# Side-chain swaps in a minibinder against a Flavobacterium lipocalin-like protein

The target was a lipocalin-like domain-containing protein from Flavobacterium.

Target sequence: MSCSESDDNSSGSNSQLVNEVKTLMASGNWRVSNYFDDVNETSNYQNFVFRFNPAVNSVSVTGGNITASGTFSVVDSASNDDSISLDADFNLNFSLPAPASLIELSDDWDILSYNNNEVNLIDVSGGNGGTDLLTFTRIP

Starting binder: QNFYDSLSPSAQRLLRRIGKKFGLDENYFDSEDGKRGDPAMARKIIAIARQLLAIDPNSPLAADLREIIRAAERVLAQ

Predicted complex (target, then binder):
Amino acid sequence: MSCSESDDNSSGSNSQLVNEVKTLMASGNWRVSNYFDDVNETSNYQNFVFRFNPAVNSVSVTGGNITASGTFSVVDSASNDDSISLDADFNLNFSLPAPASLIELSDDWDILSYNNNEVNLIDVSGGNGGTDLLTFTRIP
Amino acid sequence: QNFYDSLSPSAQRLLRRIGKKFGLDENYFDSEDGKRGDPAMARKIIAIARQLLAIDPNSPLAADLREIIRAAERVLAQ
Repeated sequence: MSCSESDDNSSGSNSQLVNEVKTLMASGNWRVSNYFDDVNETSNYQNFVFRFNPAVNSVSVTGGNITASGTFSVVDSASNDDSISLDADFNLNFSLPAPASLIELSDDWDILSYNNNEVNLIDVSGGNGGTDLLTFTRIP
Repeated sequence: QNFYDSLSPSAQRLLRRIGKKFGLDENYFDSEDGKRGDPAMARKIIAIARQLLAIDPNSPLAADLREIIRAAERVLAQ
């Protein structure tokens, strides 16, 4: 059981964290400043600029000759027993016809930490134990 | 050599992400059947990988995608 509150008739109870992250991501342009999946693969994303629109659960990406879109949401997550992550999930989903590198970022990410200019995400695989890291950094 | 083990480490990682995205269990490629390769799955992998190459032929992942396609085609040739 990973939900922090079972109020299925309404939105989750951890609204402050969720709303703070939504508000943060809704403004400005963002880049991937770190992507680690067994090795550092950050360079695969060096030209991509991300814009998030939490009001309609969307993200758009431009880079080189590529324009792509996907879905994005921030929702309540598991209770914070022994977790090193915060109680919100940062969901990304890119599907065809998005390019492969964006599809690779698609996951239900856990939020480690954030500030006005940076969101640090982690995904701990349940199977054979891989841990992925993803950081979005605001472009000044 | 089986389908999965014939791939470079980077191609293996990409294949797992493709598989997860398109409905495979996270542990599919840890299994004997997943590693050997199933023709129906190989056809799906080829279709997806070719579509990804068509979308972005200059992707930094293009070499891995081509590697995956070649390995999956060998499964179909058996």

Nothing here was measured at the bench: the structures and the effects on binding are all computational predictions.

## L14I

With L14I, in the binder's first helix, the modelled interface deteriorated. Neither the starting design nor this variant could be placed reliably on the target, so there were no contacts to explain the result. The starting design remained the parent.

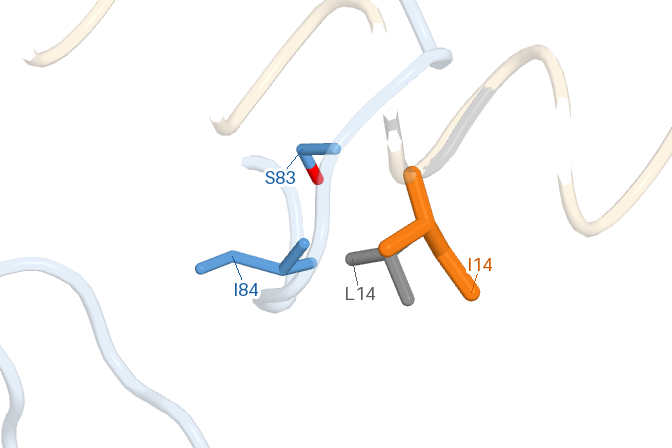
L14I near target S83 and I84, with the old binder laid onto the new pose, the old side chain gray, the new one orange and target residues blue. Dashes in these pictures mark polar contacts in a single prediction; the text goes by what most predictions agree on, which may be fewer bonds.

## L52K

The modelled interface deteriorated with L52K in helix 3. A charge replaced a hydrophobic side chain, but the binding mode was still undefined and the cause could not be traced. The swap was dropped.

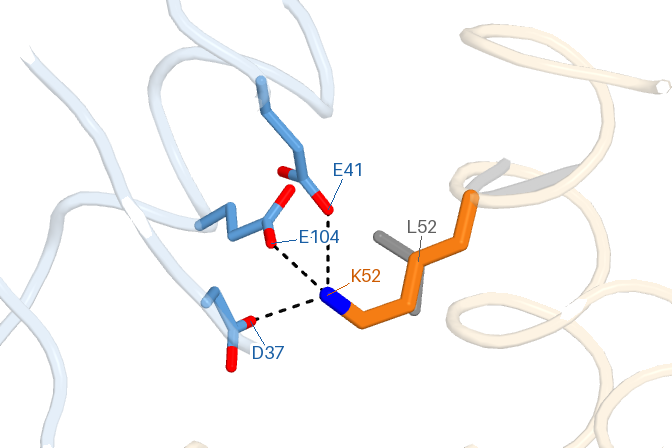
L52K near target D37, E41 and E104, with the old binder superposed on the new pose.

## R13S

R13S, in helix 1, made the modelled interface deteriorate. Trading the long, positive arginine for a small serine left the binder without a credible docking position, so again no contact accounted for the outcome. The parent was unchanged.

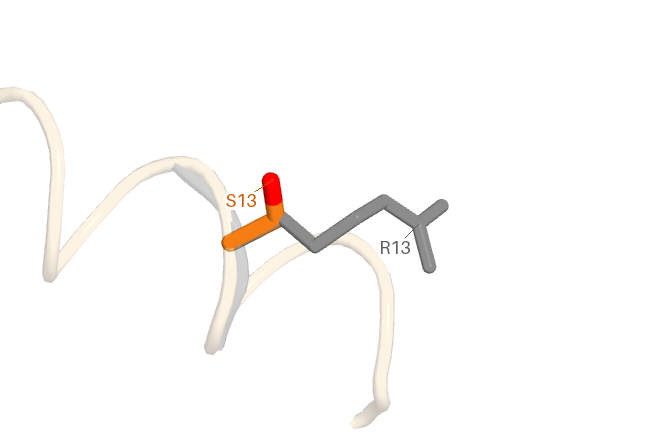
R13S with the old binder laid onto the new pose and no target residue near enough to draw.

## K21Q

With K21Q in helix 1, the modelled interface improved greatly. The binder now had a defined position, in which its Q21 hydrogen-bonded to the backbone of target F94 and lay against target S95 and I103. A neutral amide probably suited this spot because it could pair with exposed backbone without bringing a charge up against a hydrophobic side chain. This variant became the parent.

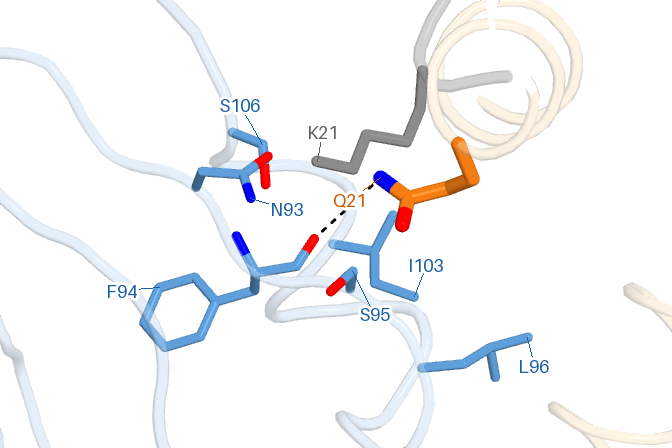
K21Q among target F94, S95, L96 and I103.

## L61M

The modelled interface deteriorated when L61M was made in helix 4. The parent's leucine rested on target A100 and S101; methionine kept those contacts and reached target N44 and E104 as well. Its extra reach may have been worth little, since it laid a flexible, nonpolar chain against polar residues. Leucine stayed.

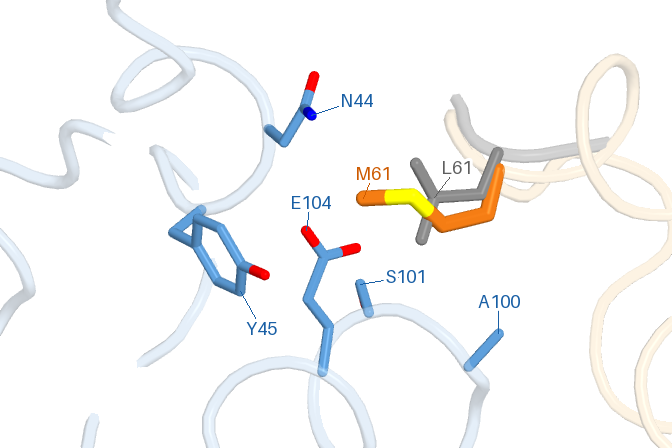
L61M beside target N44, A100, S101 and E104.

## P9Q

P9Q, in helix 1, left the modelled interface essentially unchanged. Proline and glutamine each only grazed target D38, which suggested a position on the rim with little influence. The swap was not carried forward.

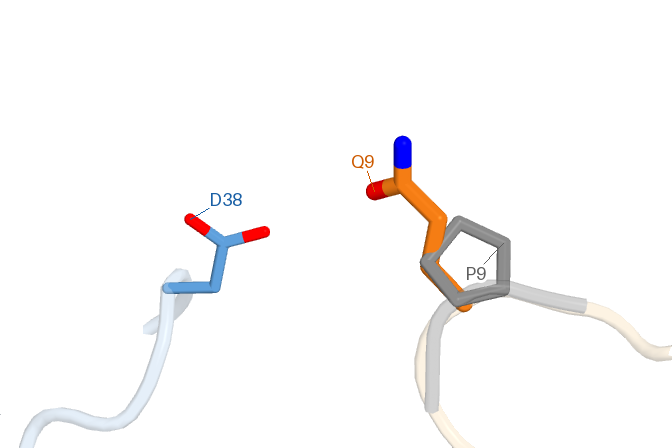
P9Q beside target D38.

## R17H

The modelled interface improved with R17H in helix 1. Arginine had leaned on target E104, hydrogen-bonded to its backbone and formed salt bridges with target D107 and D132. Histidine preserved the interactions with E104 and gave up the salt bridges. Those charge pairs were apparently dispensable, and a compact ring may have held the backbone bond with less side-chain motion. The variant became the new parent.

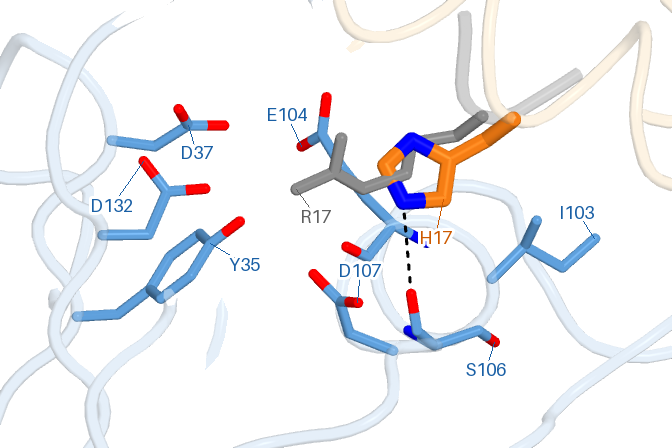
R17H with target D37, E104, D107 and D132.

## R13I+R16N+I55P

Under R13I+R16N+I55P, the modelled interface deteriorated sharply, and the binder no longer docked convincingly. In the parent, R13 had hydrogen-bonded to the backbone of target D37 and formed salt bridges with target D37, D38 and E41. Binder R16 had touched target N128, while binder I55, in helix 3, had sat against target P97 and P99.

Isoleucine could not replace arginine's polar interactions, and proline may have distorted helix 3, but the effects could not be separated. None of the swaps was kept.

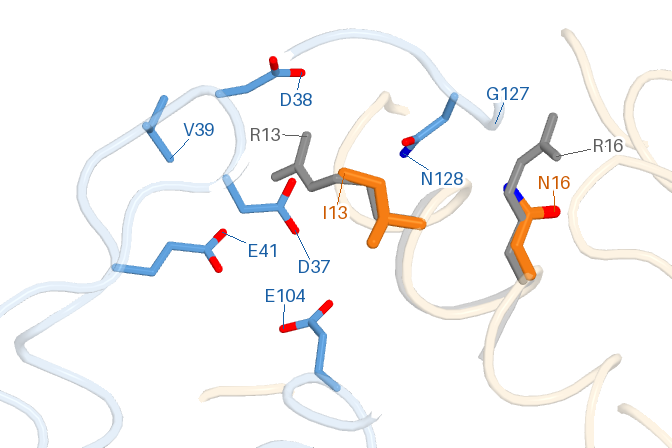
R13I and R16N laid onto the parent's pose, near target D37, D38, E41 and N128.

## H17Y

H17Y caused the modelled interface to deteriorate severely. Histidine had fitted against target E104 and bonded to its backbone, whereas the tyrosine variant had no dependable placement. The larger ring, with its hydrogen-bonding group farther out, plausibly could not reproduce that geometry or bend aside as arginine could. Histidine was retained.

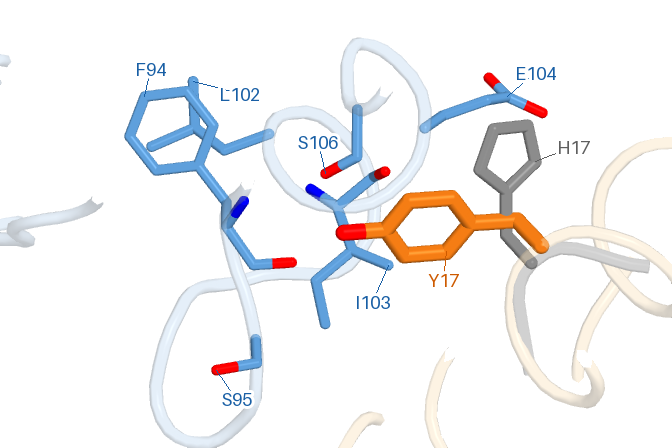
H17Y laid onto the parent's pose, near target F94, I103, E104 and S106.

## Q21V

With Q21V, the modelled interface deteriorated greatly. In this parent, Q21 contacted target S95 and I103 and directed its hydrogen bond to the backbone of target L96. Valine kept only the contact with I103. Elsewhere, binder I48 lost touch with target L96, while binder L14 and L61 came against target E104.

The likeliest cost was the backbone hydrogen bond, which valine's side chain could not supply. Glutamine stayed in the parent.

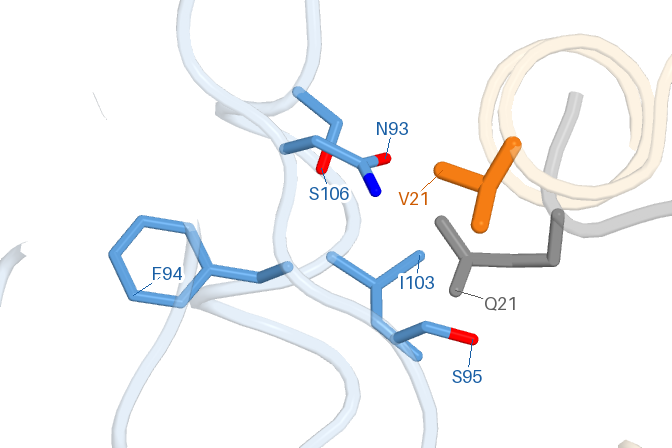
Q21V near target F94, S95 and I103, with the old binder superposed on the new pose.

## D56E

D56E, in the loop after the binder's third helix, improved the modelled interface. Aspartate had touched target I66, and glutamate reached target P99 too. Since the charge was the same, the gain probably came from the extra methylene extending the side chain along this nonpolar surface. E56 joined Q21 and H17 in the parent.

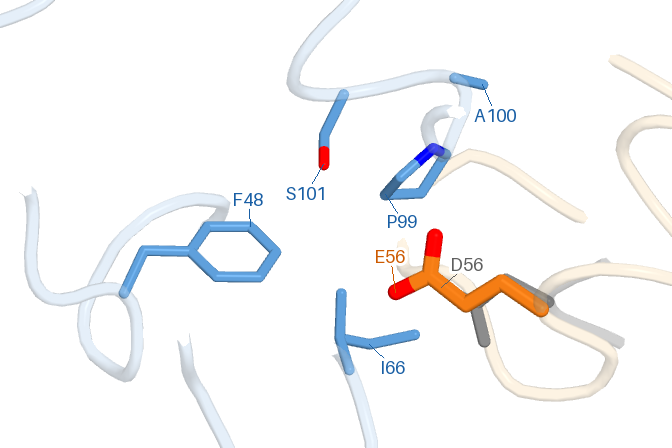
D56E beside target I66, P99 and A100.

## H17R

The modelled interface deteriorated with the reversion H17R. Like histidine, arginine lay against target I103 and E104 and bonded to the E104 backbone. It added a hydrogen bond to the backbone of target S106 and a salt bridge with target D107. Binder Q21 also gained a bond to the backbone of target F94, and binder L52 met target I103.

These richer contacts did not explain the decline, but the result agreed with the earlier comparison of the same residues. Histidine was kept.

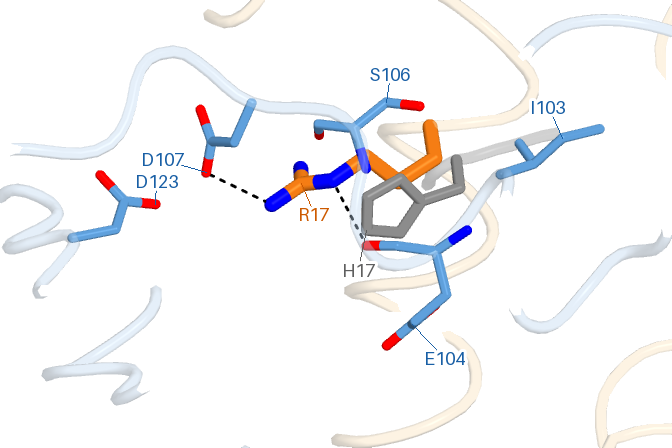
H17R with target I103, E104, S106 and D107.

## E56W

After E56W, the modelled interface deteriorated drastically. Glutamate had lain along target I66 and P99, but with tryptophan no trustworthy complex emerged. Although those neighbors were nonpolar, the rigid indole may have been too bulky for the space or may have disturbed the binder's loop. The swap was discarded.

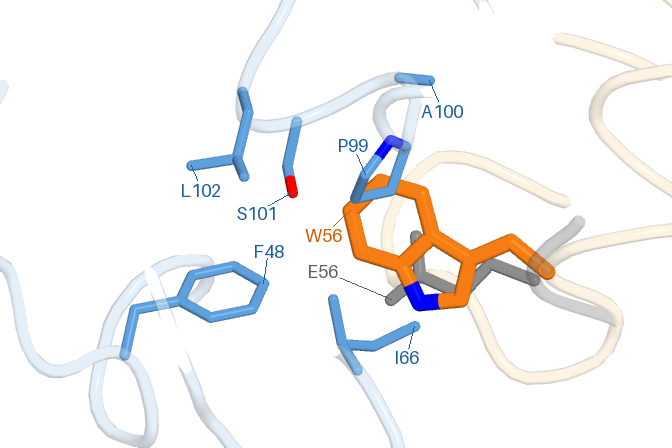
E56W laid onto the parent's pose, near target F48, I66 and P99.

## I55A

I55A made the modelled interface deteriorate markedly. Isoleucine had covered target P97 and P99, whereas alanine made no lasting contact with the target, and binder Q21 also slipped away from target I103. The proline rings seemed to offer a hydrophobic ledge that needed a sizable side chain, and losing it may have loosened the fit of helix 1 as well. Isoleucine stayed.

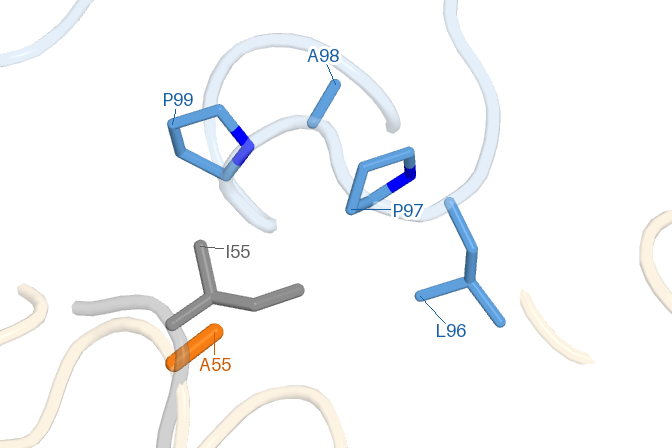
I55A facing target L96, P97, A98 and P99.

## Q51F

The modelled interface deteriorated steeply with Q51F in helix 3. Glutamine had rested against target L96, and phenylalanine extended that contact to target P97. At the same time, binder I55 lost its hold on target P97 and P99. The ring appeared to displace a more useful neighbor, consistent with the cost of I55A. The parent kept Q51.

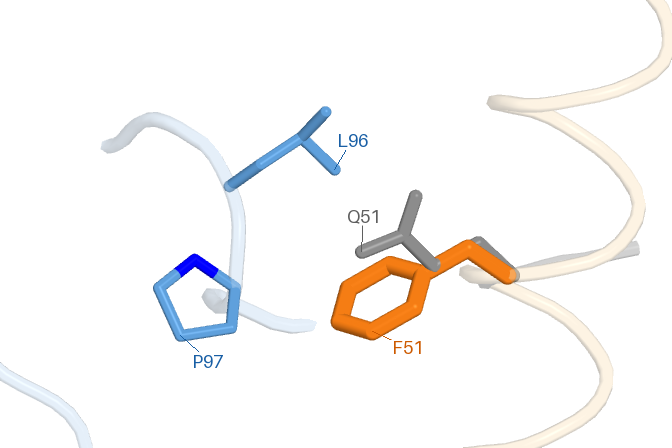
Q51F against target L96 and P97.

## H17R+Q21N+L61Q

With H17R+Q21N+L61Q, the modelled interface deteriorated greatly. Binder R17 bonded to the backbone of target E104 and S106 and paired with target D107 and D132. Binder N21 touched target S95 and bonded to the backbone of target F94 in place of L96. Neither position still reached target I103. Binder Q61 kept leucine's contacts with target A100 and S101 and added a bond to the S101 backbone.

H17R had already been unfavorable alone, and uncovering target I103 may have added to the damage, but the shares of Q21N and L61Q were unresolved. The parent stood.

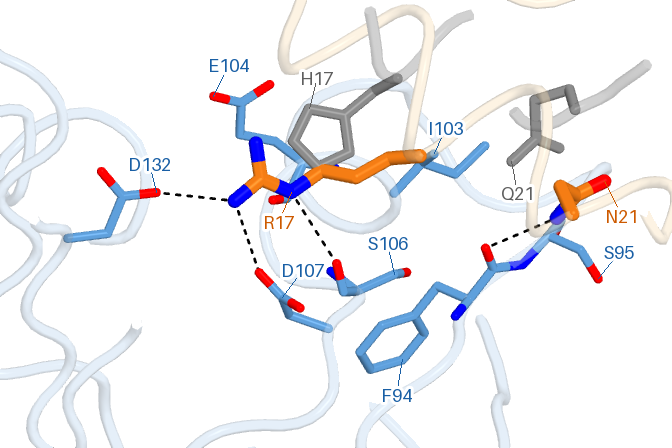
H17R and Q21N with target F94, S95, I103, E104 and D107.

## E56T

E56T led the modelled interface to deteriorate heavily. Where glutamate had spanned target I66 and P99, threonine left the whole binder without a reliable position. A short, branched side chain might have reached poorly or altered the loop. Because tryptophan had also failed while aspartate was tolerated, the negative charge may have mattered too, though no salt bridge to the target accounted for that. Glutamate was retained.

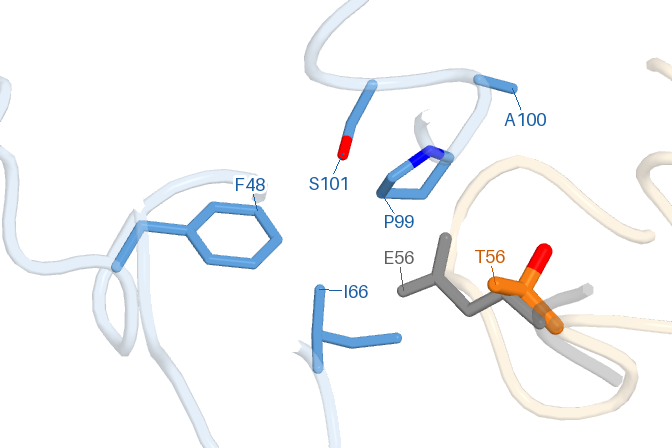
E56T laid onto the parent's pose, near target I66, P99 and A100.

## K44R+I48F+L61Q

The modelled interface improved with K44R+I48F+L61Q. At binder position 44, in helix 3, neither lysine nor arginine engaged the target consistently. A turn along, binder F48 kept isoleucine's contact with target L96 and also reached target I103. In helix 4, Q61 stayed against target A100 and hydrogen-bonded to target S101 and E104, as leucine's side chain could not.

Contacts along helix 1 shifted too. Binder H17 gained a hydrogen bond to target D37, and binder K20 gained one to the backbone of target S106. Binder R13 settled against target D38 but lost its salt bridges to target D37 and E41, and binder Q21 released the backbone of target L96.

Broader hydrophobic cover from F48 and a better polar match from Q61 were both plausible contributors, but neither swap was tested alone. All three were kept.

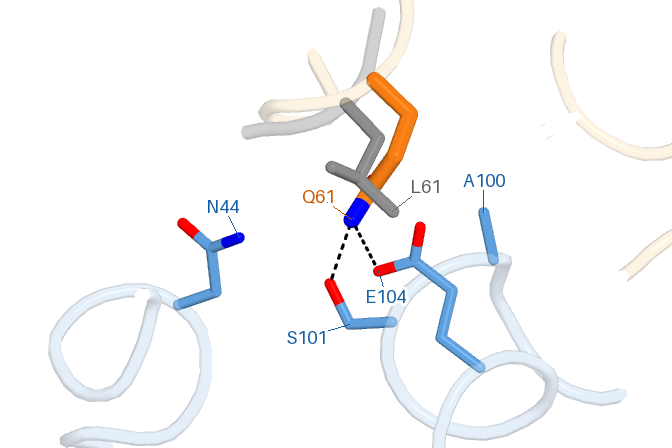
L61Q with target N44, A100, S101 and E104.

## R17H+K21Q+K44R+I48F+D56E+L61Q

That last variant was the best overall. It carried these six swaps, and its modelled interface had improved greatly over the start, becoming a confidently predicted complex.

Final binder: QNFYDSLSPSAQRLLRHIGKQFGLDENYFDSEDGKRGDPAMARRIIAFARQLLAIEPNSPQAADLREIIRAAERVLAQ

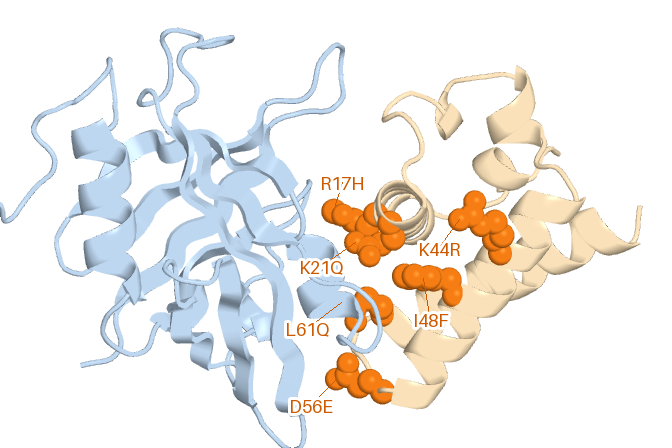
The whole final complex, with the target pale blue, the binder pale orange and side chains that differ from the start as orange spheres.

## What the predictions favored

Along helix 1, the predictions favored polar side chains able to reach the target's exposed backbone. The clearest case was glutamine at binder position 21, which bonded to the target's F94–L96 loop while touching target I103. Histidine was preferred at position 17, against target E104. Around them in the final model, binder R13 and K20 combined backbone hydrogen bonds with salt bridges to target D38 and D107 respectively, and binder L14 rested on target E104.

Along helix 3, they favored nonpolar contact with the target's L96–I103 stretch: binder I55 on target P97 and P99, binder L52 on target L96 and A100, and binder F48 across target L96 and I103. Glutamate was the best residue tried at loop position 56, although its target contacts did not persist in the final model. Binder Q61 supplied hydrogen bonds from helix 4, but its support, like that for binder F48, came only from a combined variant.

The predictions disfavored lysine or valine at binder position 21, arginine or tyrosine at 17, phenylalanine at 51, alanine at 55, tryptophan or threonine at 56, and methionine at 61. Extra contacts and salt bridges were an unreliable guide to predicted binding. The better designs kept helix 1 bonded to the target's backbone and binder I55 seated on the target's prolines.